Student: The target is an HTH arsR-type domain-containing protein from Propionibacteriales, possibly just one domain of it.

Target: MPRIIRPDPVPPMSVTIATRVFASEVLVGLIRYYGQNPGSQTEAAAALDLTTQLVSSNTRLLIDAGVVVEQEKGSGRRGGKYAVDKQRVRELADALLRYSLGE

Starting nanobody, numbered sequentially along the chain: QVQLVESGGGLVQAGGSLRLSCAASGIVSSINAMGWYRQAPGKERELVAGIFIRTGHTYYADSVKGRFTISRDNAKNTVYLQMNSLKPEDTAVYYCAAEVIRPPWRNYWGQGTQVTVSS

The predicted pose of the binder on its target:
Amino acid sequence: MPRIIRPDPVPPMSVTIATRVFASEVLVGLIRYYGQNPGSQTEAAAALDLTTQLVSSNTRLLIDAGVVVEQEKGSGRRGGKYAVDKQRVRELADALLRYSLGE
Amino acid sequence: QVQLVESGGGLVQAGGSLRLSCAASGIVSSINAMGWYRQAPGKERELVAGIFIRTGHTYYADSVKGRFTISRDNAKNTVYLQMNSLKPEDTAVYYCAAEVIRPPWRNYWGQGTQVTVSS
């Protein structure tokens, strides 16, 4: 596939990141789950009827993109509580929408 | 308009380190994010690392996590990419990019700096 067929310029940085974050039903489902129910990966797996392996790999992707954050260990909860940075989610979703619509 | 000036590229042995700098000037208040892409011969330009200016959120490609660190000097509108444990596959032209969200929404690019990692 020649690279000259691909649109130039490269999409805005936020759009590229958004395409990874929102790439699957599992990813979107985990964002929704952790947004409503901050908690462990095991709790998410049980609630969504997913394997712990699938939840672990997708949660890592969301952490890497800054969408999911692990709660501070000094807060009285031990590691393994995951929550959503809602502002980050809105930034990425807005980027995807605006770019897709030619705005 | 935004102008980006990169520095810090060069030739280094595998396992070595380099630090890239990118200074932004012009209408910098419209910059949402800054970072680096890279392009090796025959490959597409790929996002390597980014930092969102207002929030400080960072992003790293899987291939560079744990080895590269992006940071920002708020006072100078400058971002840095510290590249450690360099590998031959990191060889590429590295482009500083600034995402500007005012119309037309696009990246602005530096001229590129060559990074070559010899085995």

Tutor: All structures and binding changes here are computer predictions, not laboratory measurements.

Student: The first trial is E99G/N107D, in the binder's CDR3. Glu99 hydrogen-bonds to target Ser14 and the backbone of Met13 and Ser14; Asn107 bonds to the target's Pro11 and Met13 backbone. Is this bad news for predicted binding?

Tutor: Yes, very bad news. No reliable pose emerges. Losing backbone hydrogen bonds may be responsible, but the swaps can't be separated here.

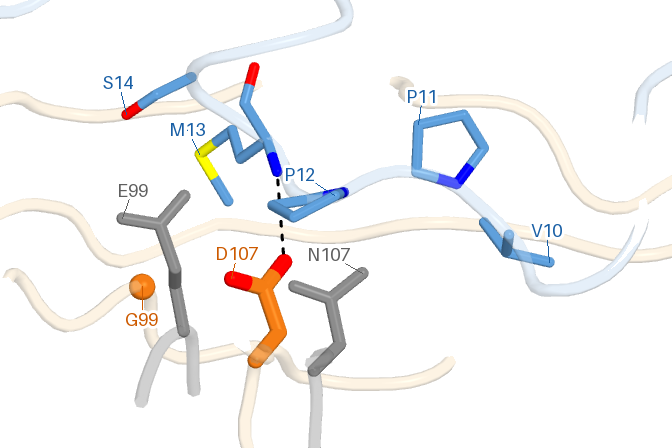
E99G/N107D beside target Val10 to Ser14, with old side chains gray, new ones orange and target residues blue. These views use one predicted model apiece and draw its polar contacts as dashes; some don't hold up in repeat predictions, and the text doesn't count them.

Student: Take N107D alone, replacing the asparagine that also rests against target Pro12. Is the predicted binder stronger or weaker than the running best?

Tutor: Weaker. The pose shifts, and Asp107 only grazes Pro12. Aspartate cannot donate hydrogen bonds to backbone carbonyls, and its charge may be unwelcome there.

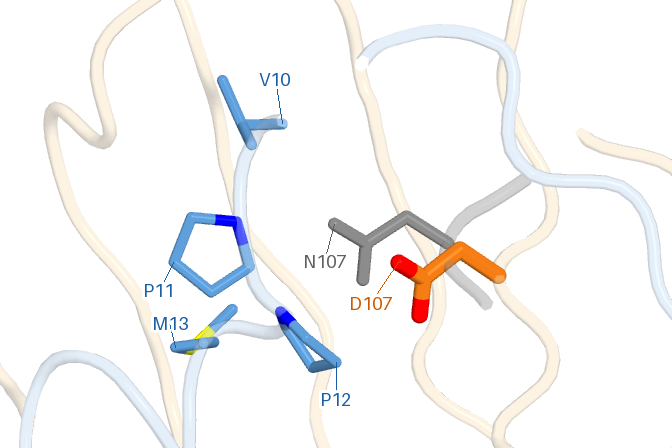
N107D beside target Val10 to Met13.

Student: Binder Ala97, at the base of CDR3, brushes target Met13. Does A97P give better predicted affinity?

Tutor: No, poorer. Pro97 makes no lasting target contact. Proline might distort the loop's base, though the contacts don't settle this.

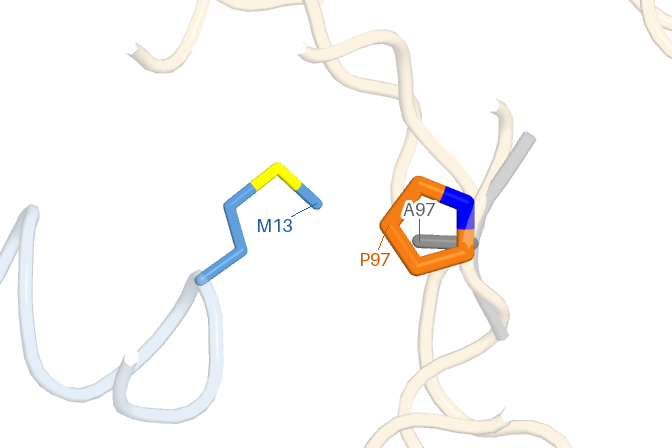
A97P near target Met13.

Student: In the binder, CDR2's Tyr59 lies against target Ile17 and hydrogen-bonds to Arg20, while CDR3's Arg106 skims Pro12. What does Y59A/R106Y do to the modelled interaction?

Tutor: It loosens it greatly, leaving no trustworthy pose. Alanine lacks tyrosine's ring and hydroxyl, but either swap could be responsible.

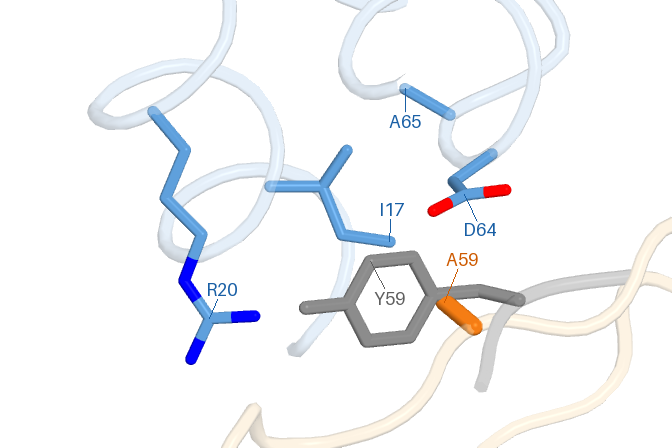
Y59A with target Ile17, Arg20, Asp64 and Ala65.

Student: E99K/N107K puts lysines where the binder holds the target's Pro11 to Ser14 backbone. How does predicted recognition change?

Tutor: It suffers badly, with no dependable pose. Lysine cannot accept hydrogen bonds as glutamate does, and neighbouring positive charges may repel.

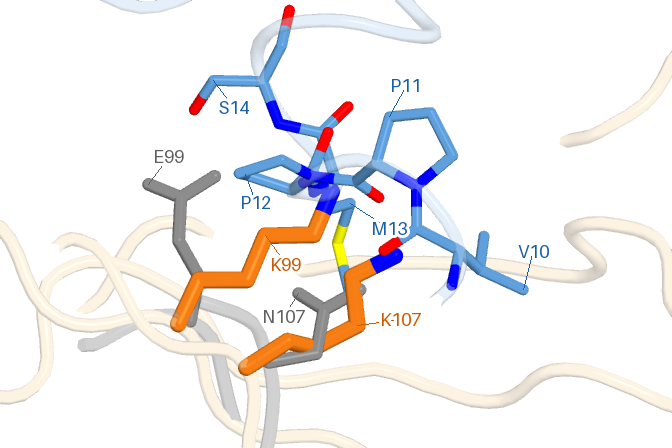
E99K/N107K laid onto the earlier design's pose, beside target Val10 to Ser14.

Student: Is E99Q/N107V, at those same backbone-binding positions, bad news for predicted binding?

Tutor: Yes, very bad, and again the pose is uncertain. Glutamine keeps the shape without the charge, and valine's side chain cannot hydrogen-bond; either might matter.

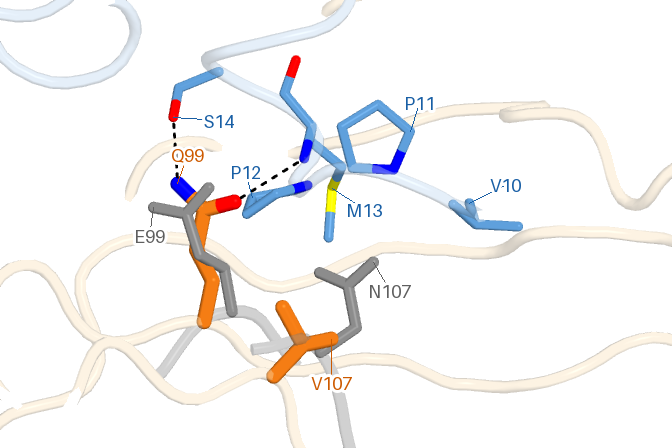
E99Q/N107V beside target Val10 to Ser14.

Student: Binder Trp105, in CDR3, nestles among target Pro12, Val15, Ala95, Arg98 and Tyr99. Is W105L predicted to bind more strongly or weakly?

Tutor: Neither; about equally. However, the binder sits differently, with Leu105 against target Ser14 and Glu91, so this doesn't show that leucine fills tryptophan's place. The starting design remains the running best.

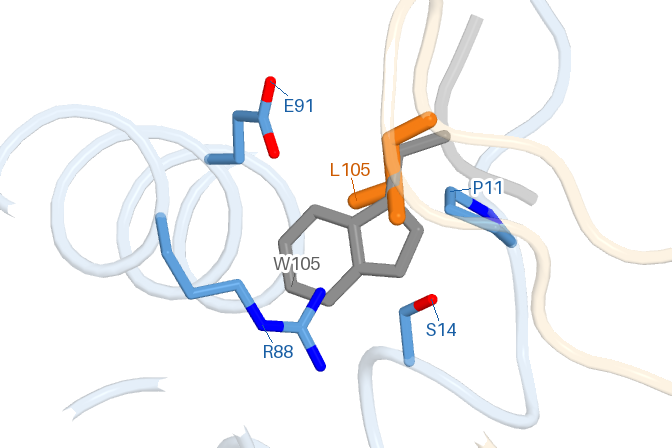
W105L with target Pro11, Ser14, Arg88 and Glu91, the old binder laid onto the new pose.

Student: Binder Phe52, in CDR2, touches target Ile17 and Arg88; Ile101, in CDR3, has no stable contact. Does F52Y/I101P give better predicted affinity?

Tutor: Yes, better, and it becomes the running best. Tyr52 meets target Met13 and Arg88 and hydrogen-bonds to Ser14. Pro101 stays clear of the target. The added hydroxyl may help, as may a stiffer loop; neither is isolated.

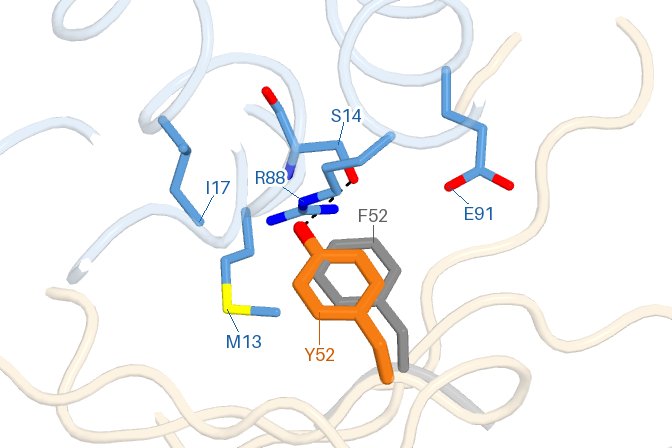
F52Y with target Met13, Ser14, Ile17, Arg88 and Glu91.

Student: What does Y52T do to the modelled interaction, replacing that ring between target Met13, Ser14 and Arg88?

Tutor: It loosens it. Thr52 scarcely reaches Arg88, and binder Tyr59 loses contact with target Asp64 and Ala65. Threonine has a hydroxyl but is probably too short.

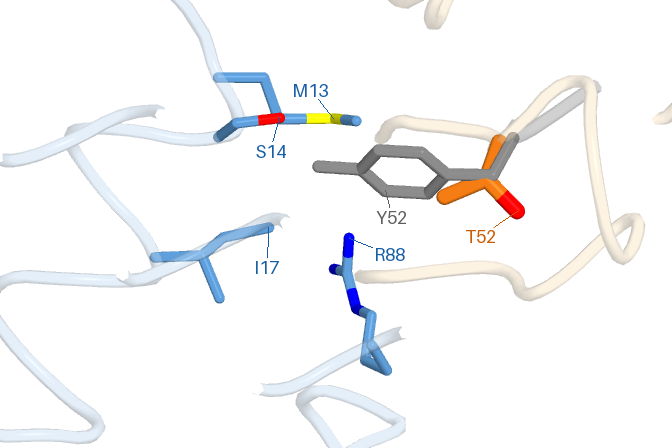
Y52T with target Met13, Ser14, Ile17 and Arg88.

Student: Y52H/Y59H replaces that tyrosine and the one against target Ile17, Arg20, Asp64 and Ala65. What happens to predicted recognition?

Tutor: It suffers. His52 hydrogen-bonds to target Arg88 and Glu91 but leaves Met13 and Ser14. His59 keeps only Ile17 and Arg20. The smaller rings may cover too little surface.

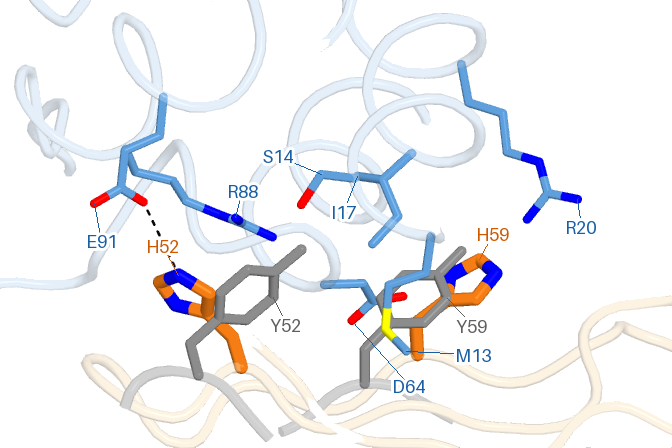
Y52H/Y59H with target Met13, Ser14, Ile17, Arg20, Asp64, Arg88 and Glu91.

Student: Binder Arg54, in CDR2, hydrogen-bonds to target Gln87 and forms a salt bridge with Glu91; Asn107 now simply rests on Pro12. Is R54L/N107M bad news for predicted binding?

Tutor: No, neither good nor bad, so the running best stays. Leu54 loses those contacts, while Met107 keeps Pro12. The salt bridge seems dispensable, unless methionine compensates.

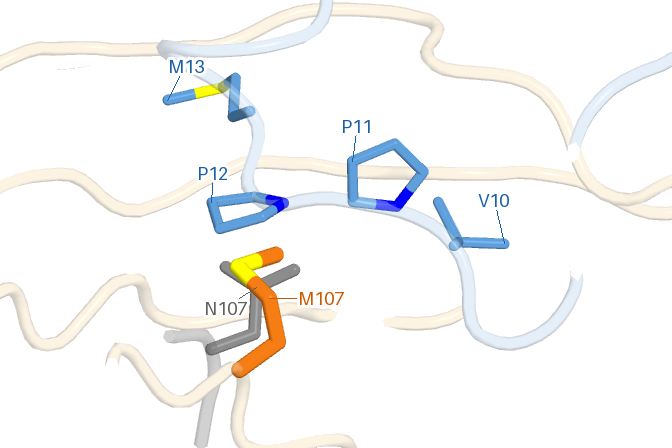
N107M beside target Val10 to Met13.

Student: Y52W/N107F enlarges the binder residues at target Met13, Ser14 and Arg88, and at Pro12. Is the predicted binder stronger or weaker?

Tutor: Weaker. Trp52 retains those contacts and adds target Ile17, and Phe107 adds Pro11. But binder Tyr59 leaves target Asp64 and Ala65, so extra bulk may unseat neighbours.

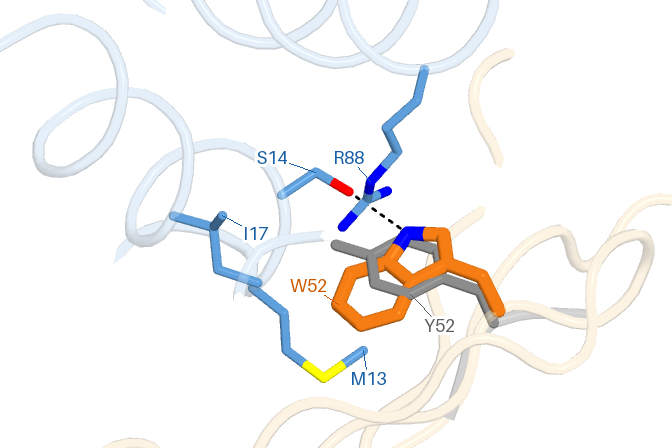
Y52W with target Met13, Ser14, Ile17 and Arg88.

Student: Binder Glu99 still grips target Met13 and Ser14, and Arg106 skims Pro12. Does E99Q/R106Y give better predicted affinity?

Tutor: No, far poorer. Gln99 keeps the same contacts and Tyr106 still only skims Pro12, although binder Tyr52 loses Met13 and Ser14. Glutamate's charge may matter, but R106Y also appeared in an earlier large loss, so the cause is unresolved.

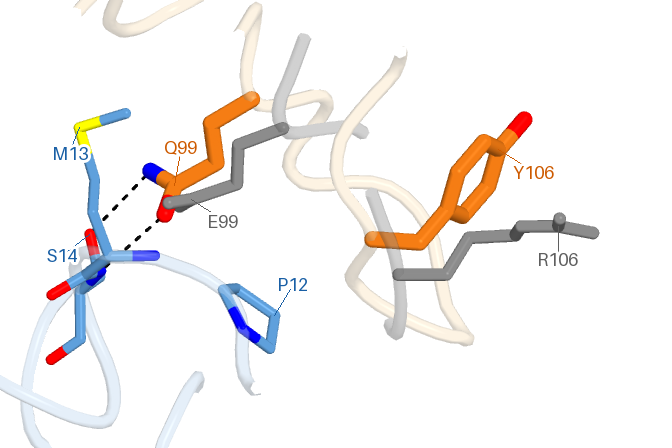
E99Q/R106Y with target Pro12, Met13 and Ser14.

Student: Binder Gly50, in CDR2, lightly touches target Met13. What does G50W do to the modelled interaction?

Tutor: It loosens it greatly. Trp50 presses on Met13, but binder Tyr52 loses that contact, and framework Tyr37 loses its hydrogen bonds to the target's Pro11 and Met13 backbone. Tryptophan probably crowds the space Met13 needs.

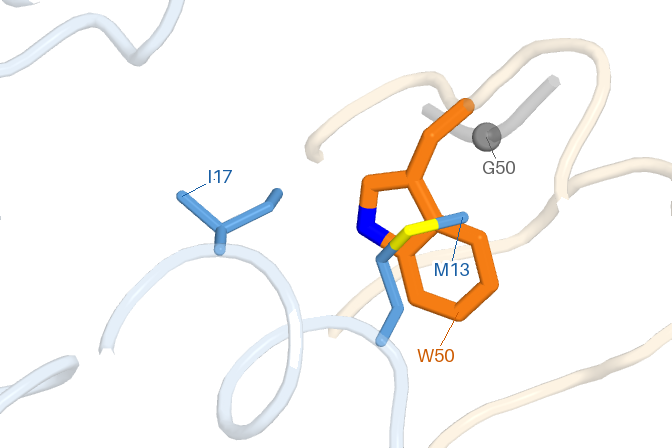
G50W with target Met13 and Ile17.

Student: How does Y52E affect predicted recognition, given the tyrosine's contacts with target Met13, Ser14 and Arg88?

Tutor: Recognition suffers. Glu52 loses them and lies near target Glu91. Repulsion and the missing ring probably both contribute.

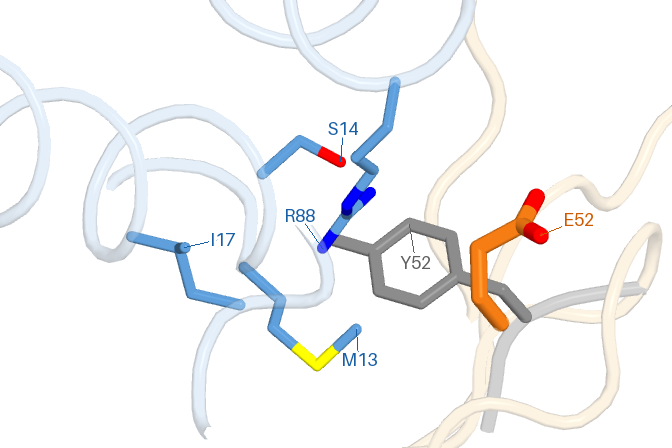
Y52E with target Met13, Ser14, Ile17 and Arg88.

Student: In the binder's CDR3, Arg102 has no steady partner and Pro104 grazes target Glu103. Is R102E/P104K bad news for predicted binding?

Tutor: No, it's good news, and becomes the running best. Binder Glu102 forms a salt bridge with target Arg98. Lys104 lies against target Gly102 and Glu103, hydrogen-bonding to Gly102's backbone. The charges plausibly complement this end of the target, though the credit can't be divided.

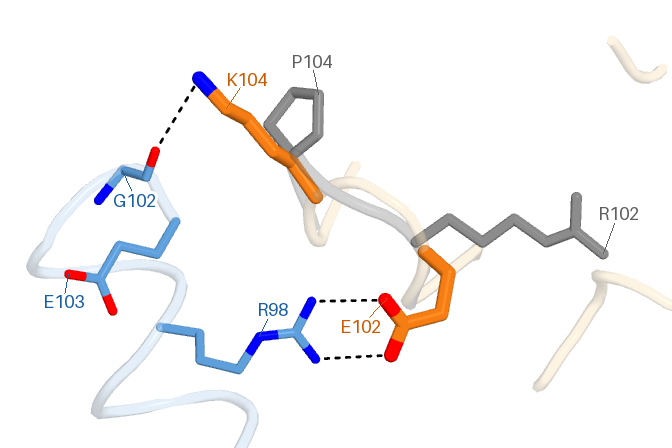
R102E/P104K with target Arg98, Gly102 and Glu103.

Student: Binder His57, in CDR2, hydrogen-bonds to the backbone of target Asp64 and Gly66 and touches Ala65 and Gly66. Is H57I predicted to bind more strongly or weakly?

Tutor: More strongly, so it is carried forward. Ile57 gives up those bonds and settles against target Arg88, while binder Ala33 gains contact with Met13. Nonpolar contact along arginine's carbon chain may be worth more than hydrogen bonds that compete with water.

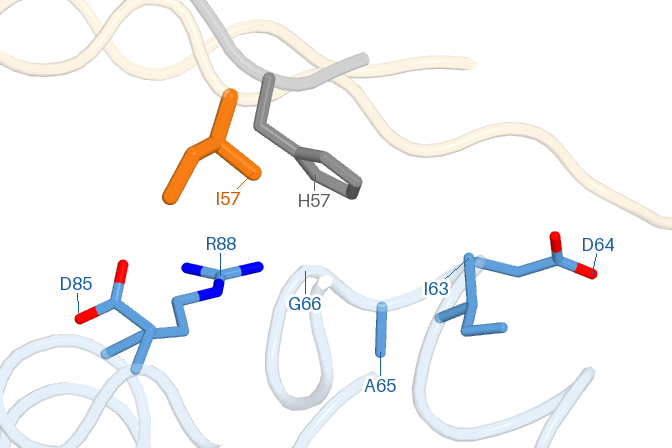
H57I with target Asp64, Ala65, Gly66, Asp85 and Arg88.

Student: Binder Tyr59 now meets target Ile17, Arg20 and Ala65, and Glu99 holds Pro12 to Ser14. Does Y59Q/E99D give better predicted affinity?

Tutor: No, far poorer. Gln59 reaches target Met13 and Asp64's backbone but loses Arg20 and Ala65. Asp99 keeps Ser14 but misses Met13's backbone. The lost ring, the shorter acid or both may be responsible.

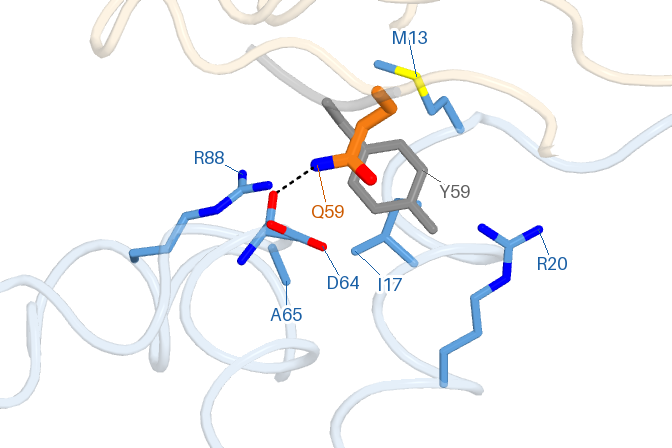
Y59Q with target Met13, Ile17, Arg20, Asp64, Ala65 and Arg88.

Student: Binder Val28, in CDR1, has no regular target contact. What does V28I do to the modelled interaction?

Tutor: Nothing notable; the interaction holds. Ile28 also stays off the target, which probably explains it, and the swap isn't kept.

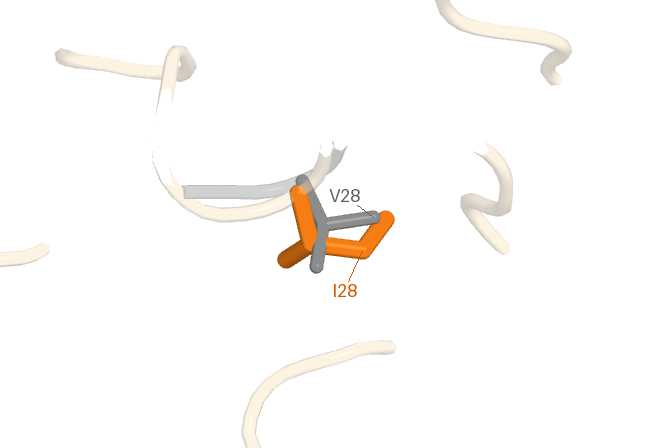
V28I, with no target residue close enough to draw.

Student: Which design is best overall?

Tutor: The one carrying F52Y/H57I/I101P/R102E/P104K. It is predicted to bind far better than the start, with a confidently modelled interface.

Final design: QVQLVESGGGLVQAGGSLRLSCAASGIVSSINAMGWYRQAPGKERELVAGIYIRTGITYYADSVKGRFTISRDNAKNTVYLQMNSLKPEDTAVYYCAAEVPEPKWRNYWGQGTQVTVSS

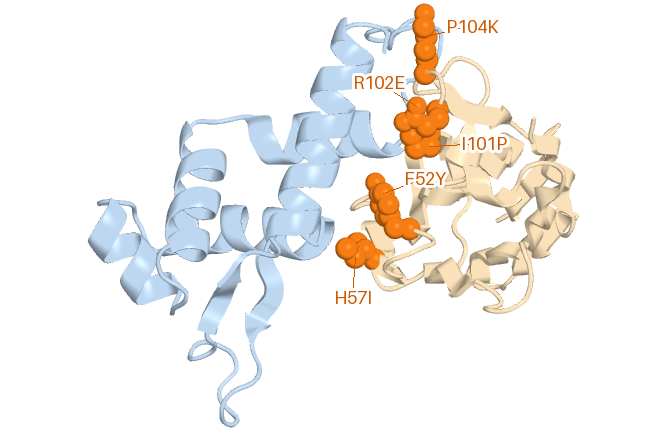
The final complex, target pale blue and binder pale orange, with side chains that differ from the start as orange spheres.

Student: What does this target want from a binder?

Tutor: The predictions favor a close hold on target Val10 to Ser14. Binder Tyr37, Glu99 and Asn107 hydrogen-bond to its backbone, Ala33 and Leu47 flank Met13, and a small residue at 50 seems to leave it room. Every variant replacing Glu99 fares far worse, although each carries another swap.

In CDR2, they favor tyrosine at 52, reaching target Ser14, Ile17, Arg88 and Glu91; nonpolar isoleucine at 57, against Arg88; and tyrosine at 59, by Ile17 and Arg20. In CDR3, they favor an acid at 102 facing target Arg98 together with lysine at 104 by Glu103. Binder Pro101 and Pro103 bond to Arg98 through their backbone, and Trp105 spans target Pro12 and the helix around Ala95, though it isn't shown to be essential.

They argue against tryptophan at binder position 50, proline at 97, aspartate at 107, and a short or acidic side chain at 52. Extra contacts seem to help only when the neighbouring ones are not badly disturbed.